# Editing a minibinder against the co-chaperone DjlA N-terminal domain-containing protein

Target, from Alphaproteobacteria: MAEMRREVIEAAIASGLKVAFADGVLQAHEQERLLARMRHEIDGDIVSQGILTRILGEYLELYRTNRDAAHARAEKAMDMSFQPKEAEQIIRLCIAVGYSKKVMSYVERQACRQITERLGVKPEDYDL

Starting binder: MSEEEAEELFKLIFELAKKFGGPFAKLSEETQEKLEKILDELFKQLAKGKITKEEVIEKMKEAIKKAS

Folding the sequences together gives this model.
């Protein structure tokens, strides 16, 4: 069983949180939806819960104390090289987070579009 | 695992991340990796029903305190 690369795990967390925080403070139900979709879109049997908890914790702390640093770290995480399947995993998570409230807001859609473009994928391929 | 079980698991992950994200960030990378492995083991014990969610949180608090 192939283990998911740490870089993909971070990019998935970073992108999901960027969409989740697009409207401001992350609500509890949005957090629950984010992780349920992360479990569904990313094979949880090959994702260390310890690594996931650590990276998520680092991002949540940054968003609380220095939002610009959180954004900068997330952008750096997206600049890594990803295979098409890895990019697809990241994009699907962003979209799932954006639809956590049935309708993706304009700000959330723009965040998803930016992430998709940064990964070298046309947003139109995902109806963004 | 059911969608409800996955949601319960990831609620715990978020709770741990919020509670310990700051303390984790202050530790060396080597110590962080050690704590990641401890947490993985705690999640395995939780899945087997050997400990509760409250015990996972308390044991992580203790492990971080010892490492600090």

Every structure and binding effect described here is computed, and none has been measured.

## F10K

The binder edit F10K is predicted to bind far worse than the starting design, which is the first reference. F10, in the binder's first helix, rests against target L35, R39 and L52. With lysine, the model finds no reliable placement for the binder. A positive charge probably suits neither the leucines nor the arginine.

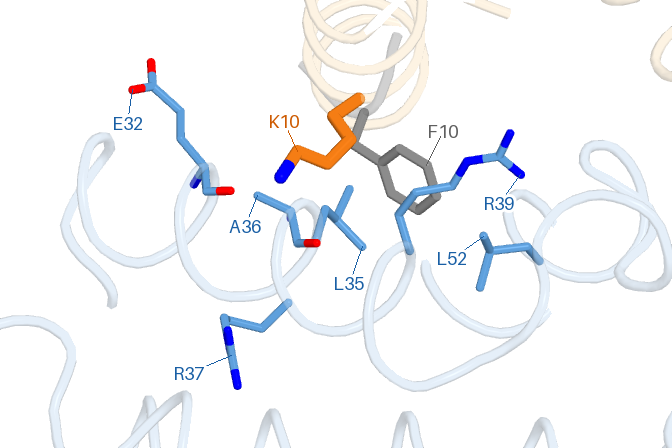
F10K, overlaid on the reference pose near target L35, R39 and L52, with the old side chain gray, the new one orange and the target blue. Each close-up shows one of several predicted models, with close polar atoms joined by dashes; a bond that most other predictions lack is treated as absent in the text.

## F10M

Predicted binding is reduced by F10M. Methionine keeps target L35 and R39 and adds A36, but loses L52. A flexible hydrophobic chain seems to fill this site less well than a ring.

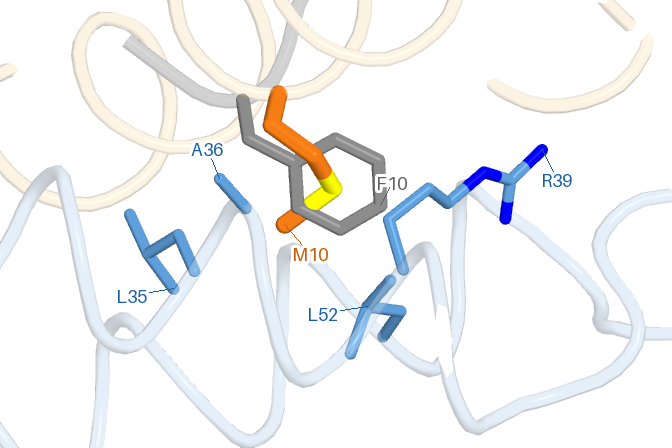
F10M with target L35, A36, R39 and L52.

## L39F

L39F comes out behind in the prediction. Binder L39, in the second helix, lies against target G50 and T53, whereas phenylalanine retains only G50. The larger, flatter side chain may fit this surface poorly.

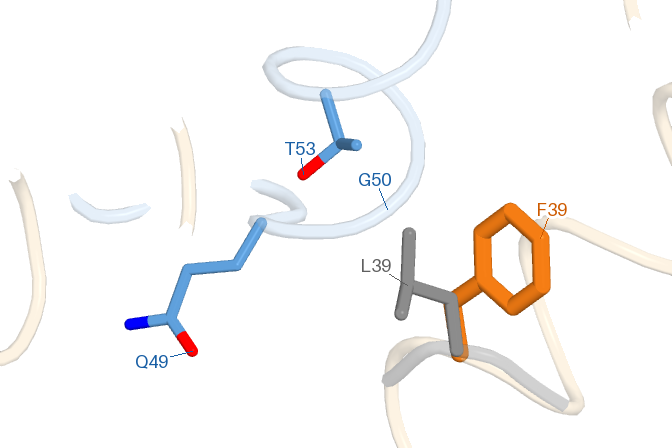
L39F with target Q49, G50 and T53.

## M1L/F10A/K11G/L39Y

This mutant is much less likely to bind, by the model, and has no dependable pose. Binder M1 and K11 had no lasting target contacts, so likelier causes are the lost ring at 10 and the added bulk at 39. Glycine may also loosen the first helix.

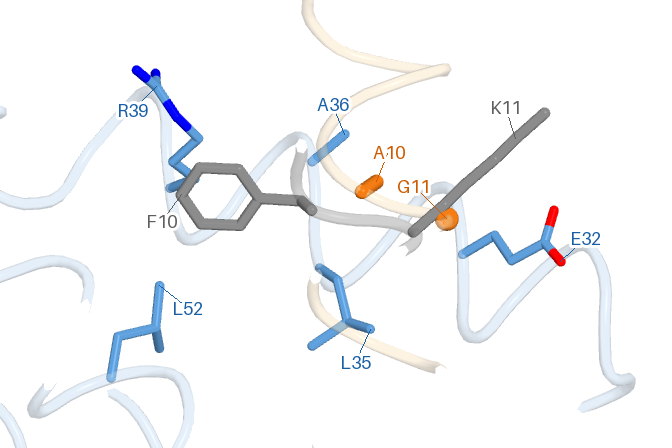
F10A and K11G with target E32, L35, R39 and L52.

## E3Y/F10Y/F14D/F43L

The combination is predicted to be severely damaging, and its docking is uncertain. Binder F14 contacts target Q31, L35, L56 and L60, a mostly nonpolar patch where aspartate would be costly to bury. The other edits, including one at F43 beside target Q49, may also contribute.

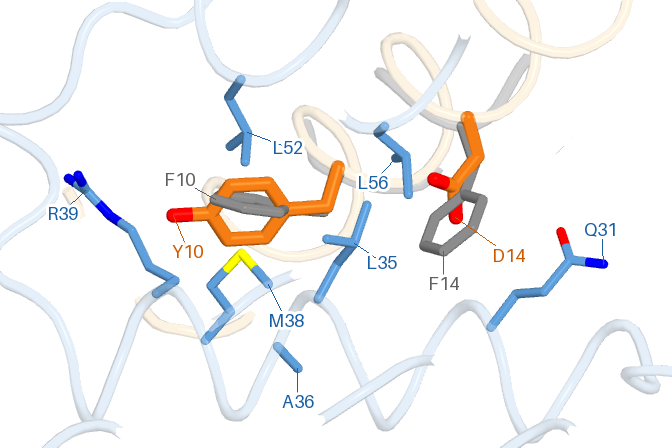
F10Y and F14D, overlaid on the reference pose near target L35, R39 and L56.

## F10M/F14L/A17T/F43L

This mutant falls far behind in the prediction, with no convincing complex. Binder positions 10, 14 and 43 stay hydrophobic but lose their rings, and threonine may crowd target L56, which A17 touches. Hydrophobic character alone appears insufficient.

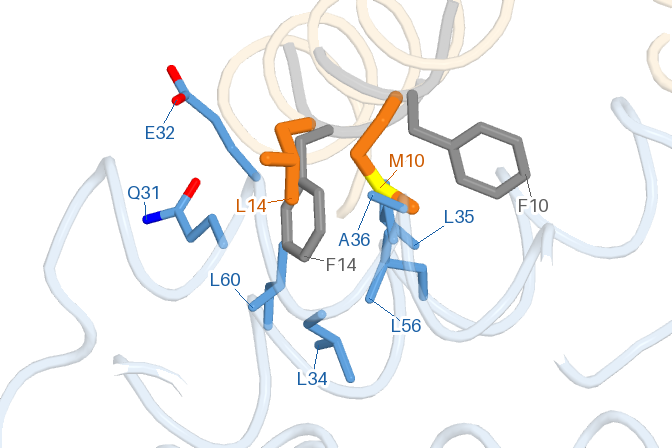
F10M and F14L, overlaid on the reference pose near target L35, L56 and L60.

## K11R

K11R is predicted to be tolerated, with no clear gain. Arginine reaches target L35, where lysine had no stable contact, and binder K18 forms a hydrogen bond to target Q31. These additions make little apparent difference, so the starting design remains the reference.

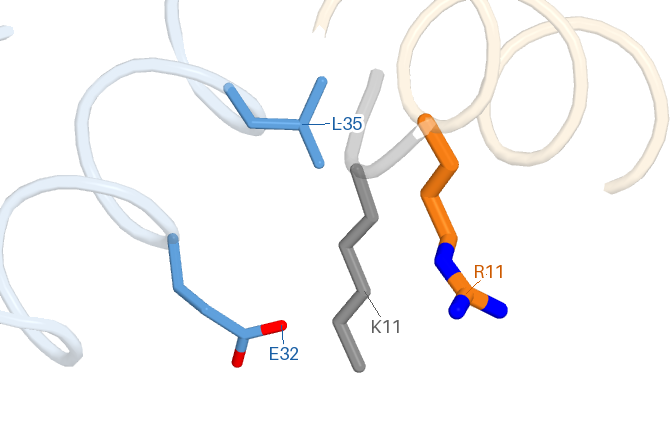
K11R with target E32 and L35.

## F10K/F14R/G22A/A47E

Predicted binding is sharply reduced, and the binder cannot be placed reliably. Positive charges replace both rings that cover target L35, and F10K alone already carries a large penalty. Binder G22 only grazed target E61, and A47 had no regular contact.

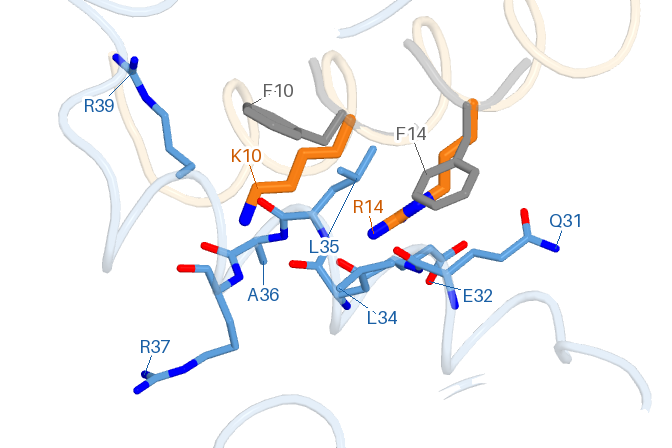
F10K and F14R, overlaid on the reference pose near target Q31, L35 and R39.

## Q32K

Q32K is predicted to bind better. In the binder's second helix, Q32 hydrogen-bonds to target R54. Lysine gives up that bond and brings a like charge near R54, but still lies along it and forms a salt bridge with target E58. The new ion pair plausibly outweighs those costs, and this mutant becomes the reference.

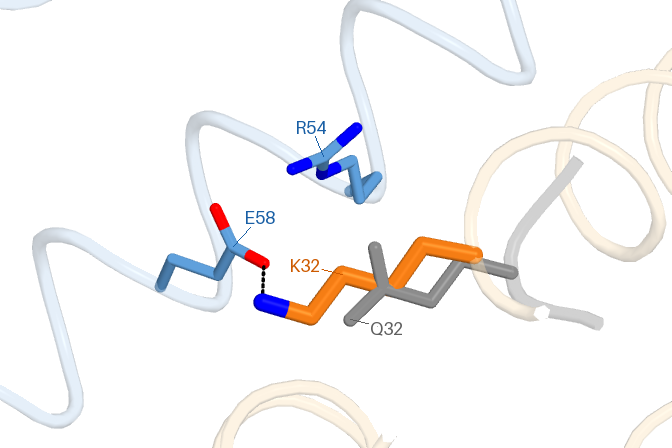
Q32K with target R54 and E58.

## L9F/F10V/G22K/E36G

The mutant is predicted to bind far worse, without a trustworthy pose. Binder E36 forms salt bridges with target R6 and R54 and touches G50 and I51, so glycine removes a well-connected side chain. Valine also replaces F10, which in this reference reaches target M38 too. Either loss could matter.

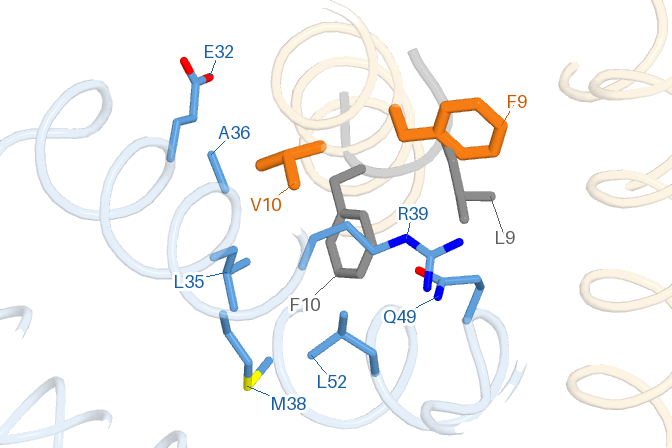
L9F and F10V with target L35, R39, Q49 and L52.

## K11G/A17G/K18F/G21N

These edits come out well behind in the prediction, and the binder shifts. Binder G17 loses alanine's contact with target L56, while N21 meets target E58 and F18 merely brushes E61 and R64. Binder F10 slips off target M38 and L52, and binder I13 off Q49. The new glycines may weaken the helix that presents these side chains.

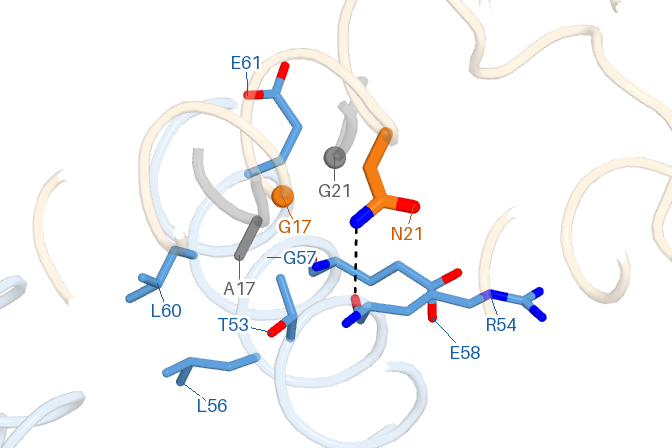
A17G and G21N with target L56, G57, E58 and E61.

## E7I/L9I/I13F/E36K

By the model, this mutant is far less likely to bind, and its position is unresolved. E36K puts a positive charge between target R6 and R54, probably turning attraction into repulsion. I13F could also overfill the space bounded by target Q49, L52 and T53.

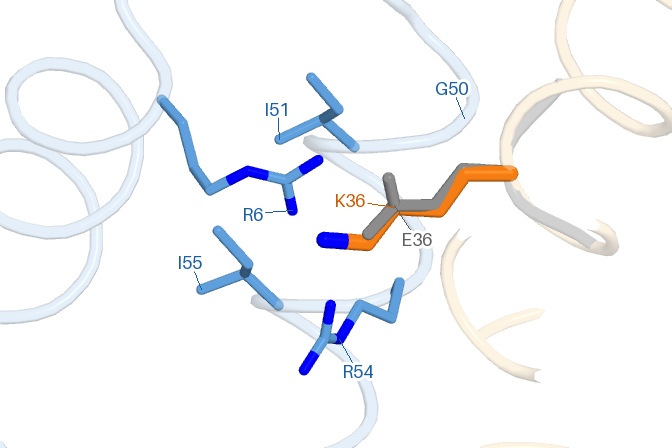
E36K, overlaid on the reference pose near target R6, I51 and R54.

## A6I/F10K/L16V/K59R

A large drop in binding is predicted. Binder K10 touches target L35, A36 and R39 but misses M38 and L52, and binder I13 also leaves L52 for L35. Binder V16 sits more firmly against target T53, while I6 and R59 add little. The result agrees with F10K alone, although the other edits are not separated from it.

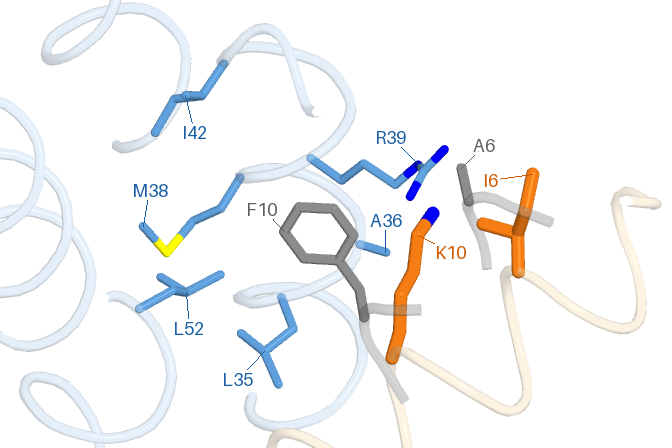
A6I and F10K with target L35, M38, R39 and L52.

## F10Y

Predicted binding is essentially unchanged by F10Y. Tyrosine keeps target L35, R39 and L52 and loses M38. Given the lysine and methionine results, the aromatic ring seems to be what counts. The reference keeps F10.

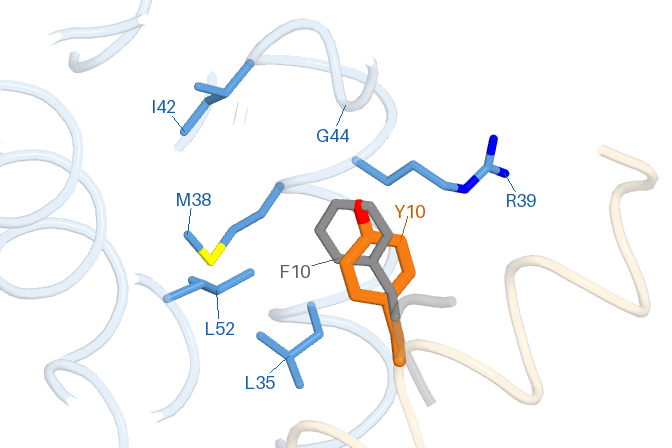
F10Y with target L35, M38, R39 and L52.

## E7I/F14S/E29A/L39F

This set is predicted to be strongly damaging, leaving no credible docked structure. Serine cannot cover the target leucines as binder F14 does, and alanine removes binder E29's salt bridge to target R54. L39F was already unfavorable alone, so several losses may add up.

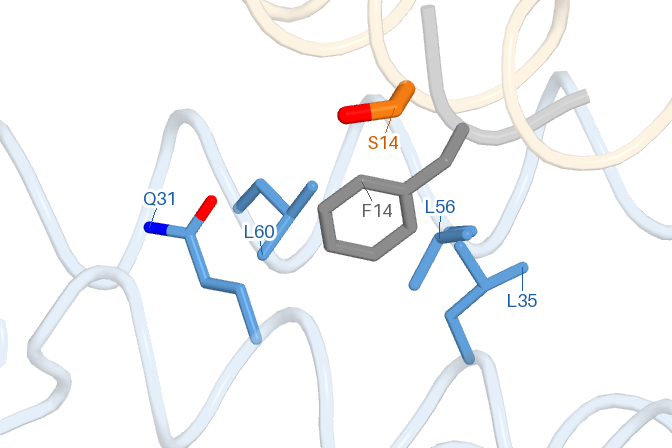
F14S, overlaid on the reference pose near target Q31, L35, L56 and L60.

## F10Y/F14Y/E29W/E33Q

Predicted binding is improved. Binder Y14 hydrogen-bonds to target Q31 and keeps L60, though it leaves L35 and L56. Binder Y10 now lies against target A36, M38 and R39. Binder W29 trades the salt bridge with target R54 for contact with R6, whose flat charged group can suit an aromatic ring. Binder Q33 only skims R6, and binder F24 gains target T53.

F10Y was neutral alone, which suggests that the gain involves the other edits, but none can be credited individually. All four are carried into the new reference.

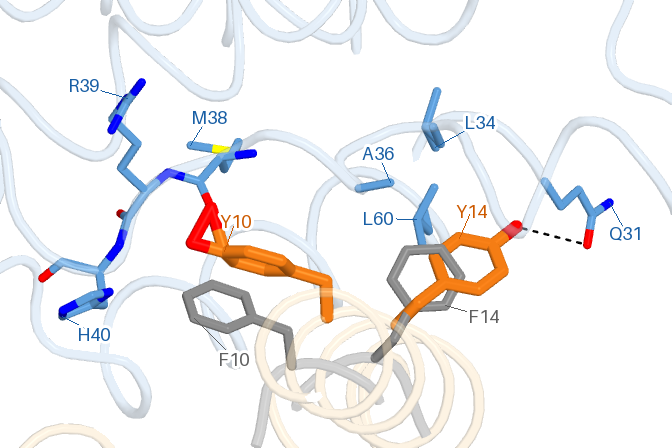
F10Y and F14Y with target Q31, A36, M38, R39 and L60.

## F43H

F43H is predicted to bind much worse, and the model no longer settles on a pose. Binder F43 rests against target Q49, a modest contact that does not explain so large an effect. The smaller, more polar histidine might also disturb the binder's own helix packing.

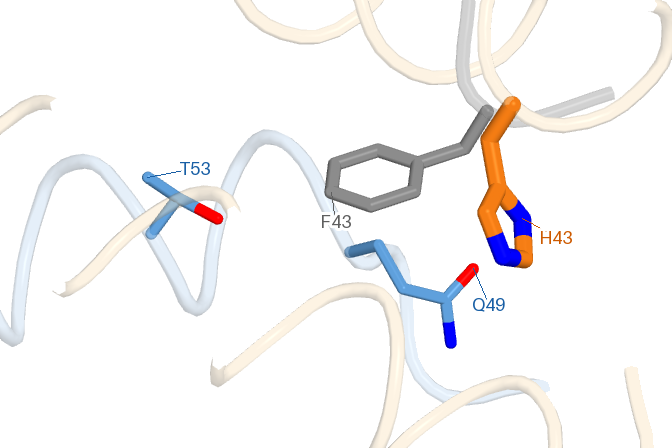
F43H, overlaid on the reference pose near target Q49 and T53.

## K18S/F24Y/E36R/F43Q

This mutant comes out far behind in the prediction, with no reliable binding geometry. E36R reverses the charge facing target R6 and R54, and F43Q again puts a polar residue at 43. F24Y also alters the ring beside target T53, R54 and E58. Their separate effects are unknown.

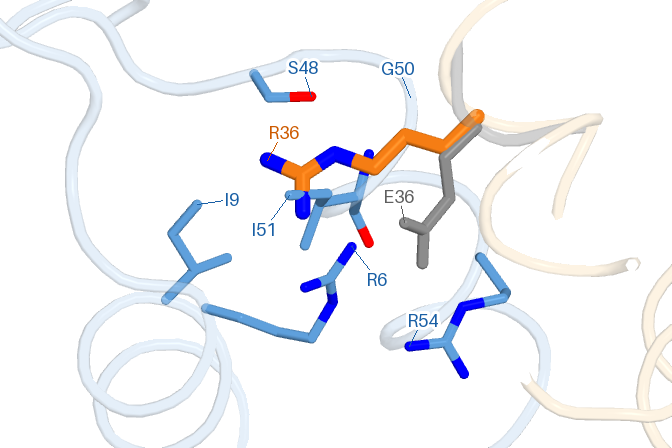
E36R, overlaid on the reference pose near target R6, I51 and R54.

## What the predictions favor

The best design combines Q32K with F10Y/F14Y/E29W/E33Q. It is predicted to bind far better than the starting design, with a confidently modelled interface.

Final binder: MSEEEAEELYKLIYELAKKFGGPFAKLSWETKQKLEKILDELFKQLAKGKITKEEVIEKMKEAIKKAS

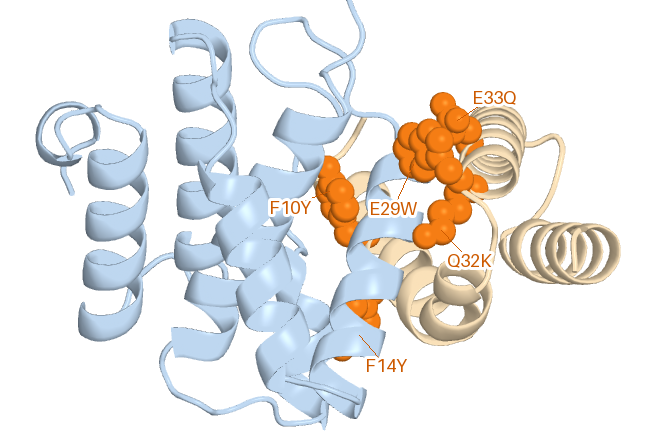
The final complex, with the target pale blue, the binder pale orange and side chains that differ from the start as orange spheres.

On the binder's first helix, the predictions favor aromatic rings at 10 and 14. Phenylalanine or tyrosine suits position 10 beside target M38 and R39, while tyrosine at 14 can both touch target L60 and hydrogen-bond to Q31. Binder I13 covers target Q49, L52 and T53, the small A17 meets L56, and F24 lies against T53, R54 and E58.

On the second helix, the model favors complementary charges: lysine at 32 for target E58, and glutamate at 36 for target R6 and R54. Binder W29 also contacts R6, and binder D40, never edited, hydrogen-bonds to target S48 and the backbone of Q49 and G50. Leucine at 39 and phenylalanine at 43 complete this face.

Single edits argue against lysine or methionine at binder position 10, phenylalanine at 39 and histidine at 43. With less certainty, since the evidence comes from combined edits, the predictions also disfavor losing the ring at 14, removing or reversing the charge at 36, and adding glycines to the first helix.